# Mutating a minibinder against a plasmid stabilization system protein

The target was a plasmid stabilization system protein, or possibly one domain of it, and the binder was a 77-residue miniprotein.

Target sequence: MKTIVYTDIAVRQLGALPDEAQERVTEGIERYAVSGHGDVKALSGRSGYRLRIGSYRVIFDEDQATILAIYIGKRETTTYRRN

Starting binder sequence: SEELERLKKEVKARMERVFKETVEKLEAEGKSLEEIVREAVKALQEIVKEAKKIGVPALRIIVIIGGKPVLEVRFAN

Modelled complex:
Amino acid sequence: MKTIVYTDIAVRQLGALPDEAQERVTEGIERYAVSGHGDVKALSGRSGYRLRIGSYRVIFDEDQATILAIYIGKRETTTYRRN
Amino acid sequence: SEELERLKKEVKARMERVFKETVEKLEAEGKSLEEIVREAVKALQEIVKEAKKIGVPALRIIVIIGGKPVLEVRFAN
Repeated sequence: MKTIVYTDIAVRQLGALPDEAQERVTEGIERYAVSGHGDVKALSGRSGYRLRIGSYRVIFDEDQATILAIYIGKRETTTYRRN
Repeated sequence: SEELERLKKEVKARMERVFKETVEKLEAEGKSLEEIVREAVKALQEIVKEAKKIGVPALRIIVIIGGKPVLEVRFAN
């Protein structure tokens, strides 16, 4: 069972979601931390991973003890880095 | 049960105390946020092992707010 760490940015992004979405995303991250279950893929062309939860995704790094949530947003993400 | 809830409160209090002490010590030593969080996670892992043995496995969540780590403890259902 790993410790979940939310960055400043990830916390703000999580808080900007509708209440129901906040609950679903946090449950999905917590399930992954407890059991290792989740829709996870390595990111292309950079370090880190993506956990998909419905229409949302969590960008994270992971080691033996920690899941570091870096970014939380909708799957429609091609414009994120440019805006 | 009342006994289970008492054990959960005790585990949570211990984790909160160890986390606070770890963060305060390393902040006083001038350590980076990344290093403070890493050491806090390590310190909590020892309590996690003990909590699991007594049947109250605890999920730890660290939230970075304004550059400061804050601990939340939850118990698995």

The site centred on a strand near the target's N-terminus, from Thr3 to Tyr6, with Val11, Glu30 and Ala65 nearby. The binder's first strand lay alongside it, joined by backbone hydrogen bonds, while its second helix and second strand added side-chain contacts.

All structures and binding effects described here were inferred by computation, not observed in experiments. Each mutant was made from, and compared with, the best design so far, called the reference.

## 1. Lysine in place of Leu59, leucine in place of Ile62

In the binder's first strand, Leu59 rested against the target's Met1 and Glu30. Ile62 touched the target's Thr3 and Val5 and made backbone hydrogen bonds with Ile4 and Tyr6.

The way I see it, the pair was a large loss for predicted binding. No reliable bound arrangement emerged, leaving no contacts to interpret. The new charge, the altered branching or both may have upset the strand pairing.

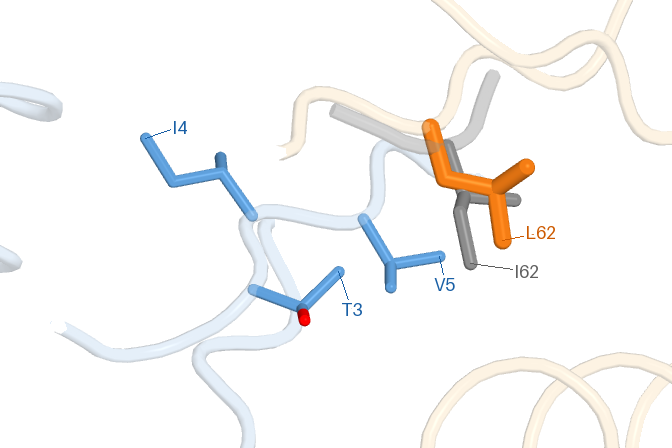
Leucine in place of Ile62, with the old side chain gray, the new one orange and the target's Thr3, Ile4 and Val5 blue. Each close-up shows one of several predicted models, with close polar atoms joined by dashes; some don't hold up in repeat predictions, and the text doesn't count them.

## 2. Threonine in place of Gln45, glutamate in place of Lys52

Both positions lay in the binder's second helix. Gln45 touched the target's Ala65, while Lys52 had no lasting contact.

With these mutations in place, the target was predicted to be engaged far better, and this mutant became the reference. Thr45 only grazed the target's Thr3 and Ala65, and Glu52 brushed Met1. A negative charge may suit the target's positively charged N-terminus, but the gain could not be assigned to either mutation alone.

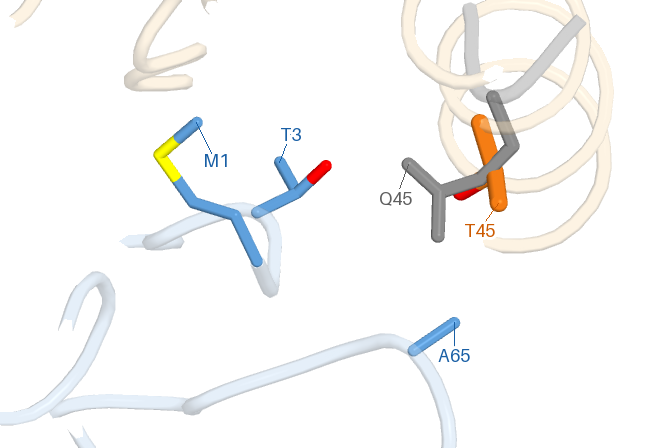
Threonine in place of Gln45, with the target's Met1, Thr3 and Ala65.

## 3. Leucine in place of Val41, tryptophan in place of Val48

In the same helix, Val41 sat against the target's Thr3 and Ala65, and Val48 made no consistent contact.

As for these larger side chains, the binder ended up with far worse predicted binding. Leu41 kept Thr3 but lost Ala65, and Trp48 found no partner on the target. The binder's Val37 left Val5 and its Arg60 lost a hydrogen bond to Met1, although its Pro57 and Ile61 reached Met1 and Glu30, respectively. The added bulk probably shifted how the helix sat.

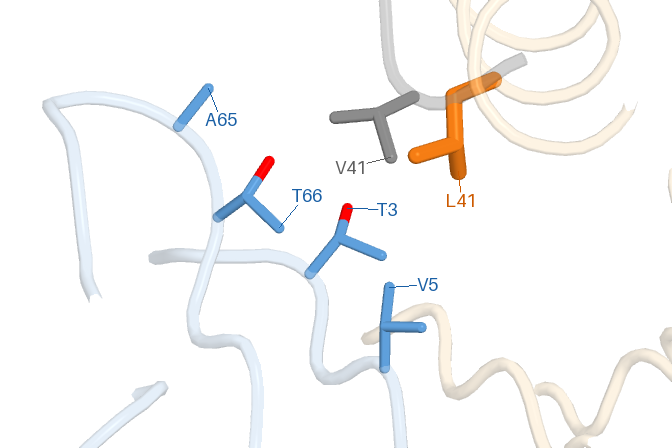
Leucine in place of Val41, with the target's Thr3, Val5, Ala65 and Thr66.

## 4. Isoleucine in place of Glu52

The binder's recently acquired Glu52 made only glancing contact with the target's Met1.

I read isoleucine here as a large loss for predicted binding. Ile52 had no persistent contact, but so small a difference hardly explained the result. Since the designs with lysine and isoleucine both trailed the one with glutamate, longer-range electrostatic attraction seemed a plausible reason.

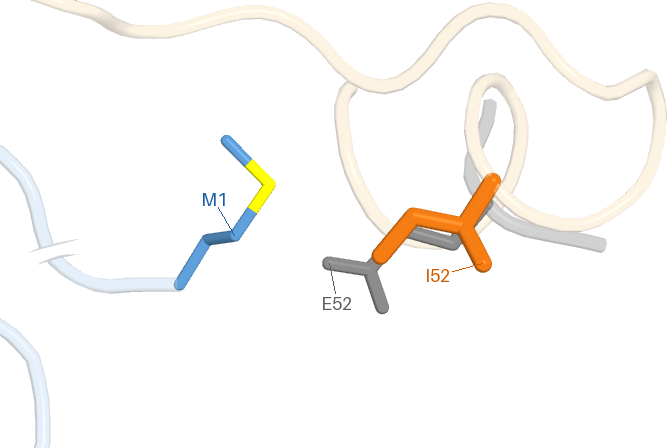
Isoleucine in place of Glu52, with the target's Met1.

## 5. Phenylalanine in place of Leu59

The binder's Leu59, lying against the target's Met1 and Glu30, was exchanged for a larger, aromatic residue.

With phenylalanine in place, modelled binding was far worse than the reference's. The ring kept those neighbours and reached the target's Val34, but the binder's Ile61 lost touch with Ile4. The ring may have gained its reach at the expense of close packing between the strands.

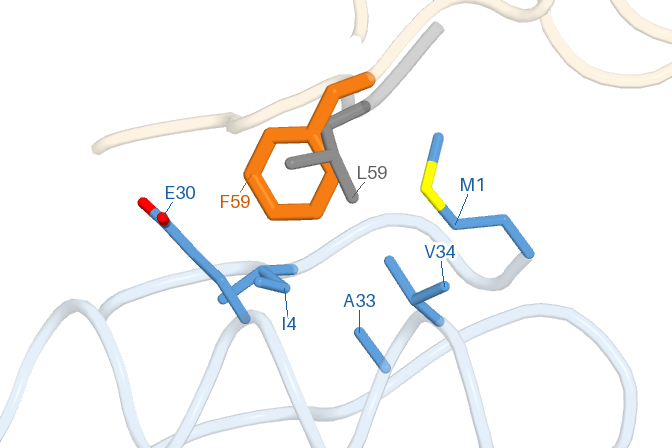
Phenylalanine in place of Leu59, with the target's Met1, Ile4, Glu30, Ala33 and Val34.

## 6. Valine in place of Ile65

At the end of the binder's first strand, Ile65 just brushed the target's Asp8.

As for valine, the binder was predicted to bind about as well as before, and the reference kept isoleucine. Val65 made no regular contact, suggesting that the missing carbon had contributed little.

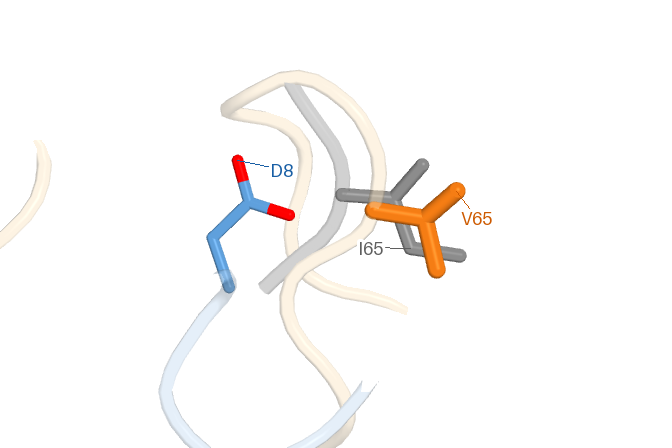
Valine in place of Ile65, with the target's Asp8.

## 7. Lysine in place of Arg74

From the binder's second strand, Arg74 formed a salt bridge with the target's Glu30.

To my eye, lysine was a gain for predicted binding, and it was carried forward. Lys74 preserved the salt bridge and also nestled against Glu30. Its slimmer, flexible side chain may have fitted more easily than arginine's broad, flat tip while supplying the same charge.

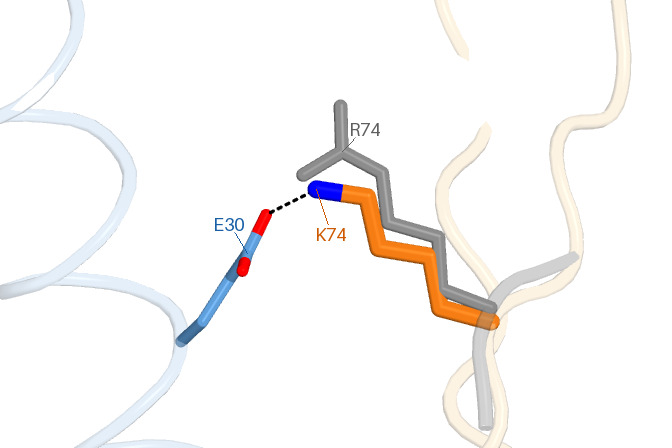
Lysine in place of Arg74, with the target's Glu30.

## 8. Arginine in place of Ile62, tyrosine in place of Val63

The binder's Ile62 sat at the centre of the strand pairing, against the target's Thr3 and Val5. Next to it, Val63 touched the target's Val11.

With both mutations in place, the target was predicted to be engaged far worse. The modelling could not place the binder with confidence. A long charged residue and a bulky ring probably fitted poorly where compact hydrophobic residues had been, though their effects could not be separated.

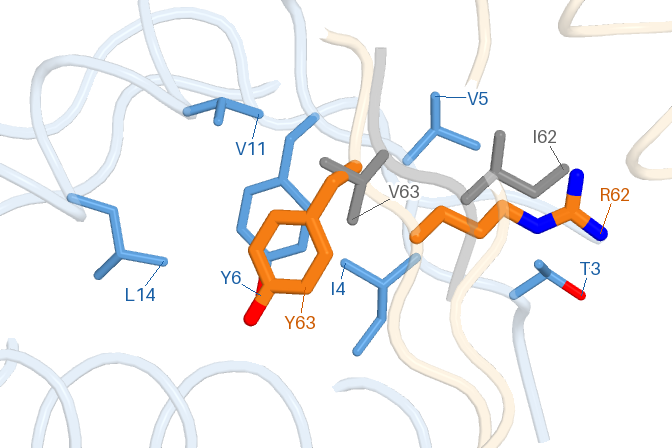
Arginine in place of Ile62 and tyrosine in place of Val63, with the target's Thr3 to Tyr6, Val11 and Leu14.

## 9. Proline in place of Arg60

Arg60, in the binder's first strand, leaned on the target's Thr3 and hydrogen-bonded to it and to the backbone of Met1. It also paired backbone to backbone with Ile4.

As for proline, the binder ended up with better predicted binding, making this the new reference. Pro60 gave up the hydrogen bonds to Met1 and Thr3 but kept the Thr3 packing and the Ile4 bond, which its carbonyl could still accept. Its ring may have held the strand in a shape ready for pairing.

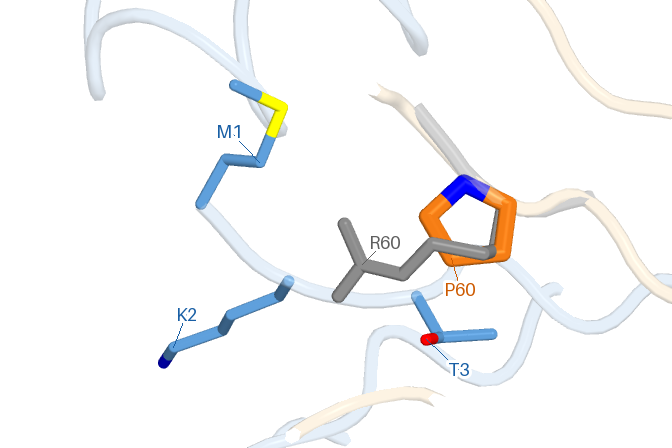
Proline in place of Arg60, with the target's Met1, Lys2 and Thr3.

## 10. Isoleucine in place of Pro60

The binder's Pro60 touched the target's Thr3 and accepted a backbone hydrogen bond from Ile4.

The way I see it, isoleucine was a loss for computed binding. Ile60 kept the same contacts, while the binder's Ile64 gained the target's Val5 and its Val41 lost Ala65. Proline had now outperformed both arginine and isoleucine, consistent with a benefit from backbone rigidity.

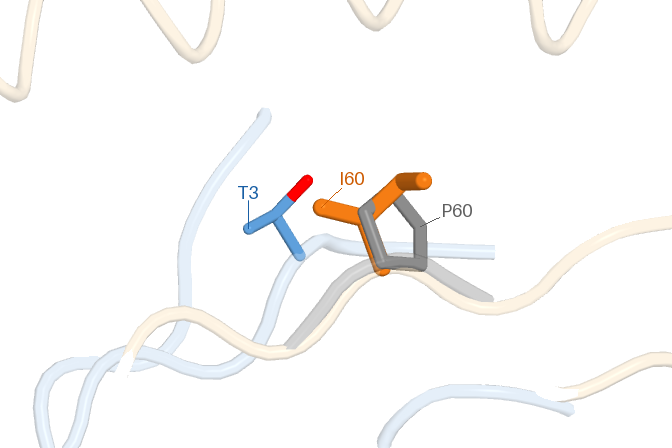
Isoleucine in place of Pro60, with the target's Thr3.

## 11. Aspartate in place of Leu59, glycine in place of Ala76

In the reference, Leu59 contacted the target's Met1, Ile4 and Glu30. Ala76, near the binder's C-terminus, touched the target's Val34.

With this pair in place, predicted binding fell far below the reference's. Asp59 retained only Met1, and Gly76 lost Val34. Both mutations removed nonpolar surface, and aspartate may also have been repelled by Glu30.

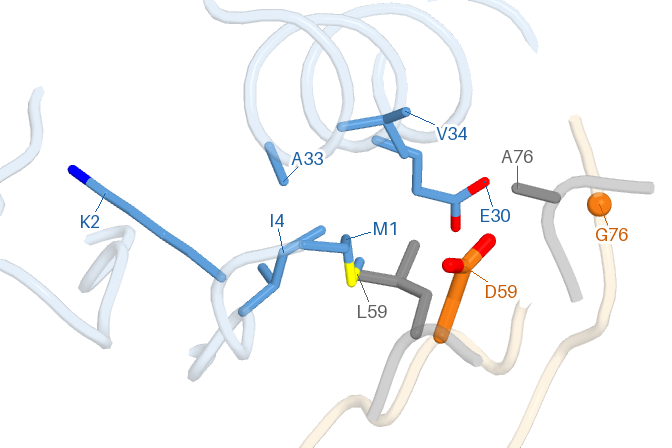
Aspartate in place of Leu59 and glycine in place of Ala76, with target residues including Met1, Ile4, Glu30 and Val34.

## 12. Isoleucine in place of Val41, serine in place of Ile62

The binder's Val41 and Ile62 both met the target's Thr3, with Val41 also touching Ala65 and Ile62 also touching Val5.

As for this combination, the binder was expected to bind far worse. Ile41 traded Ala65 for Val5, and Ser62 lost Thr3 while keeping Val5 and its backbone bonds. Either mutation could have been responsible, but strand pairing apparently needed well-fitted side chains around it.

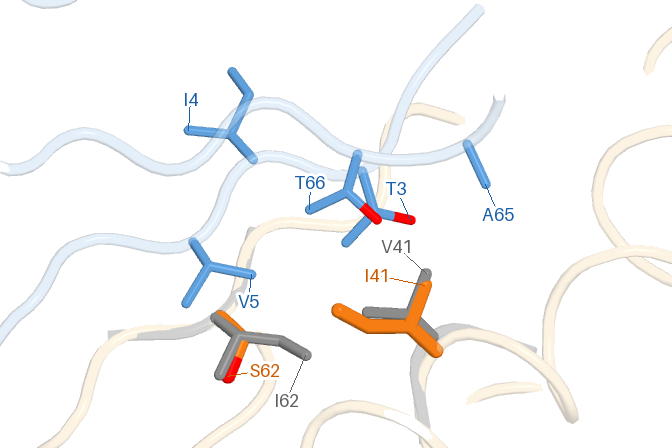
Serine in place of Ile62 and isoleucine in place of Val41, with the target's Thr3, Ile4, Val5, Ala65 and Thr66.

## 13. Asparagine in place of Ile65

This mutation put a polar side chain where the binder's Ile65 skimmed the target's Asp8.

I read it as a non-event for predicted binding, and it was not kept. Asn65 touched Asp8 just as lightly. Together with the valine result, this suggested that the side chain was too peripheral for its chemistry to matter much.

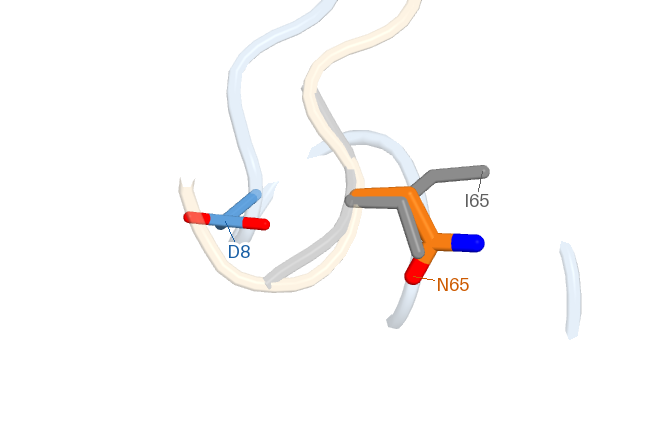
Asparagine in place of Ile65, with the target's Asp8.

## 14. Valine in place of Ile61

Ile61, in the binder's first strand, lay against the target's Ile4, Tyr6 and Glu30.

With valine in place, the target was predicted to be engaged about as well as by the reference, which stayed unchanged. Val61 lost Glu30 but held Ile4 and Tyr6. Those hydrophobic contacts were probably the position's main contribution, and valine shares isoleucine's strand-friendly branching near the backbone.

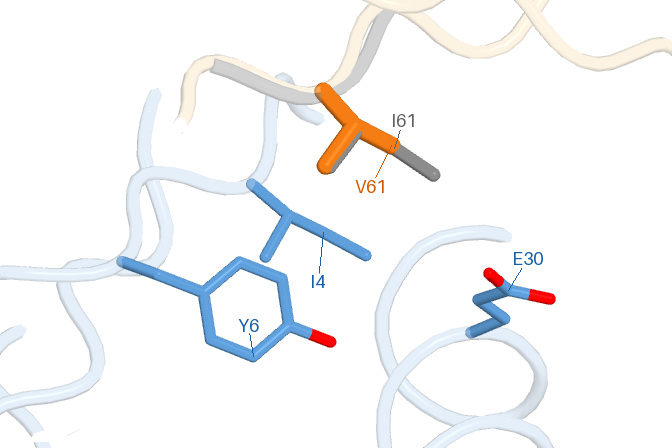
Valine in place of Ile61, with the target's Ile4, Tyr6 and Glu30.

## 15. Aspartate in place of Ala58, lysine in place of Ile64

These positions lay toward opposite ends of the binder's first strand. Ala58 grazed the target's Met1, while Ile64 touched Thr7 and Asp8 and made a backbone hydrogen bond with Tyr6.

As for adding these charges, the binder ended up with far worse modelled binding. It adopted a different placement, in which neither new residue stayed in contact with the target. One or both mutations may have destabilized the original strand pairing.

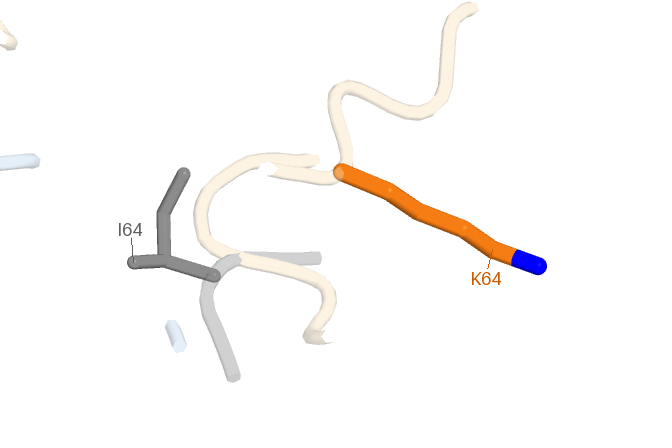
Lysine in place of Ile64, with the old binder overlaid on the new placement and no target residue close enough to draw.

## 16. Tyrosine in place of Gly66

In the loop after the binder's first strand, the backbone of Gly66 hydrogen-bonded to the target's Asp8.

To my eye, tyrosine made little difference to predicted binding, and glycine stayed. Tyr66 lost the bond and only brushed Asp8. The bond may have been worth little at the rim of the interface, where water can compete for it.

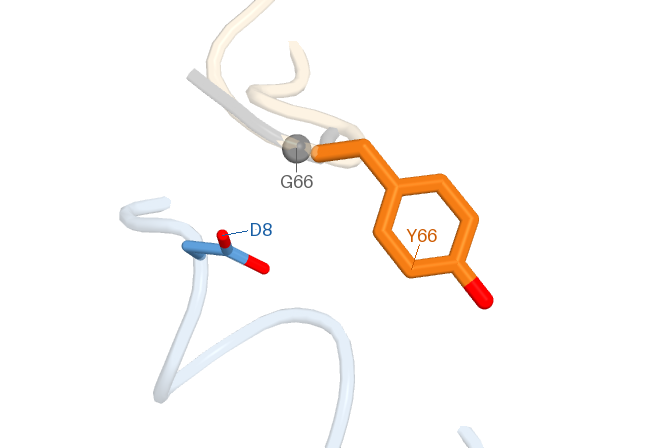
Tyrosine in place of Gly66, with the target's Asp8.

## 17. Histidine in place of Ile62, isoleucine in place of Val63

The binder's Ile62 covered the target's Thr3 and Val5 and paired with Ile4 and Tyr6, while its Val63 met Val11.

With these mutations in place, computed binding was far worse. Ile63 took over the Thr3 contact and the backbone bonds, while His62 lay against Ile4, Tyr6 and Glu30, hydrogen-bonding to Tyr6 and Glu30. The binder's Val41 also lost Ala65. The strand appeared to have slipped by one residue, a change the new hydrogen bonds seemingly could not offset.

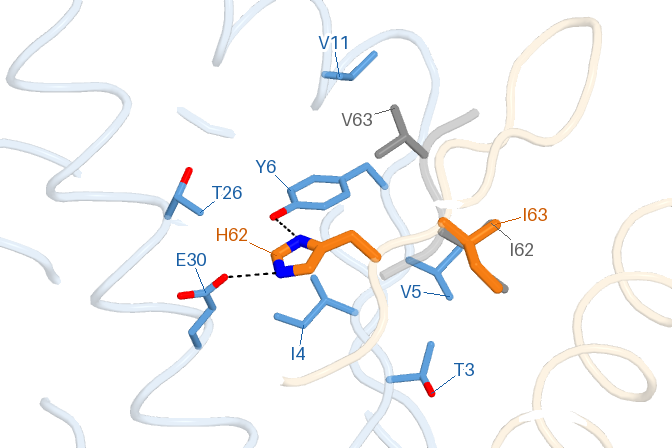
Histidine in place of Ile62 and isoleucine in place of Val63, with the target's Thr3 to Tyr6, Val11, Thr26 and Glu30.

## 18. Proline in place of Gly67

The binder's loop residue Gly67 had only faint contact with the target's Asp8 in the reference.

As for proline, the binder was predicted to bind about as well as before, and the mutation was not adopted. Pro67 had no sustained contact, again suggesting that this loop contributed little.

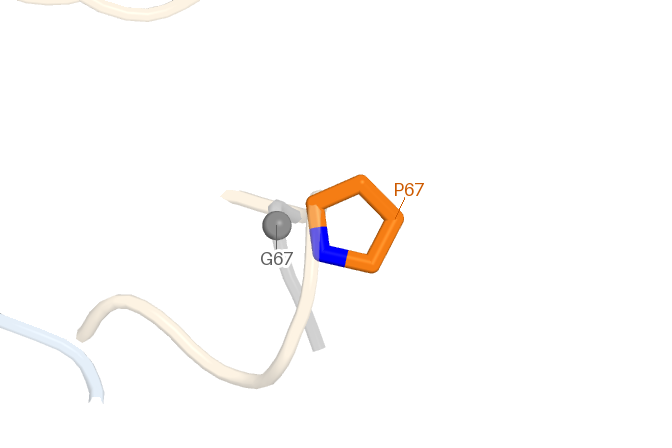
Proline in place of Gly67, with no target residue close enough to draw.

## The final design and what the target wants

The best design was mutant 9, which carried threonine in place of Gln45, glutamate in place of Lys52, proline in place of Arg60 and lysine in place of Arg74. It was predicted to bind far better than the starting design, and its interface was modelled with confidence.

Final binder sequence: SEELERLKKEVKARMERVFKETVEKLEAEGKSLEEIVREAVKALTEIVKEAEKIGVPALPIIVIIGGKPVLEVKFAN

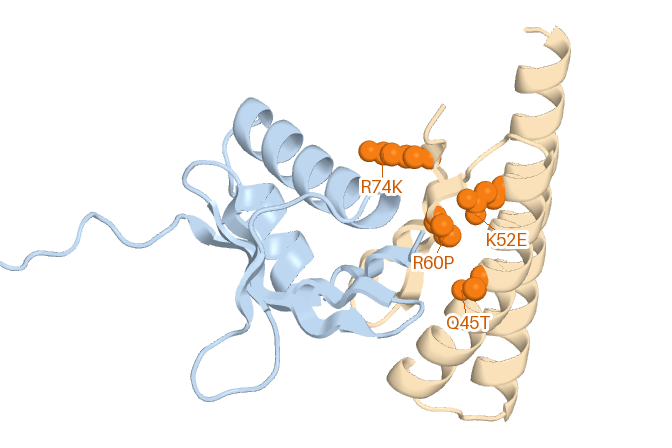
The final complex, with the target pale blue, the binder pale orange and the side chains that differ from the start as orange spheres.

The predictions favored a binder strand whose positions 60, 62 and 64 paired with the backbone of the target's Ile4 and Tyr6. Medium-sized aliphatic side chains suited that strand: Leu59 against the target's Met1, Ile4 and Glu30, isoleucine or valine at 61 against Ile4 and Tyr6, Ile62 against Thr3 and Val5, Val63 against Val11, and Ile64 against Thr7 and Asp8. Proline was the best residue tried at 60.

Around the strand, the favored binder kept small hydrophobic residues at 37, 41 and 76, glutamate at 52 near the target's N-terminus, and lysine at 74 opposite the target's Glu30. Binder positions 65 to 67 tolerated every mutation tried, without gain.

The predictions argued against phenylalanine at binder position 59 and isoleucine at 52 or 60. Less certainly, because the mutations came in pairs, they disfavored charges at 58, 59 or 64, any tested replacement of Ile62, and extra bulk at 41, 48 or 63.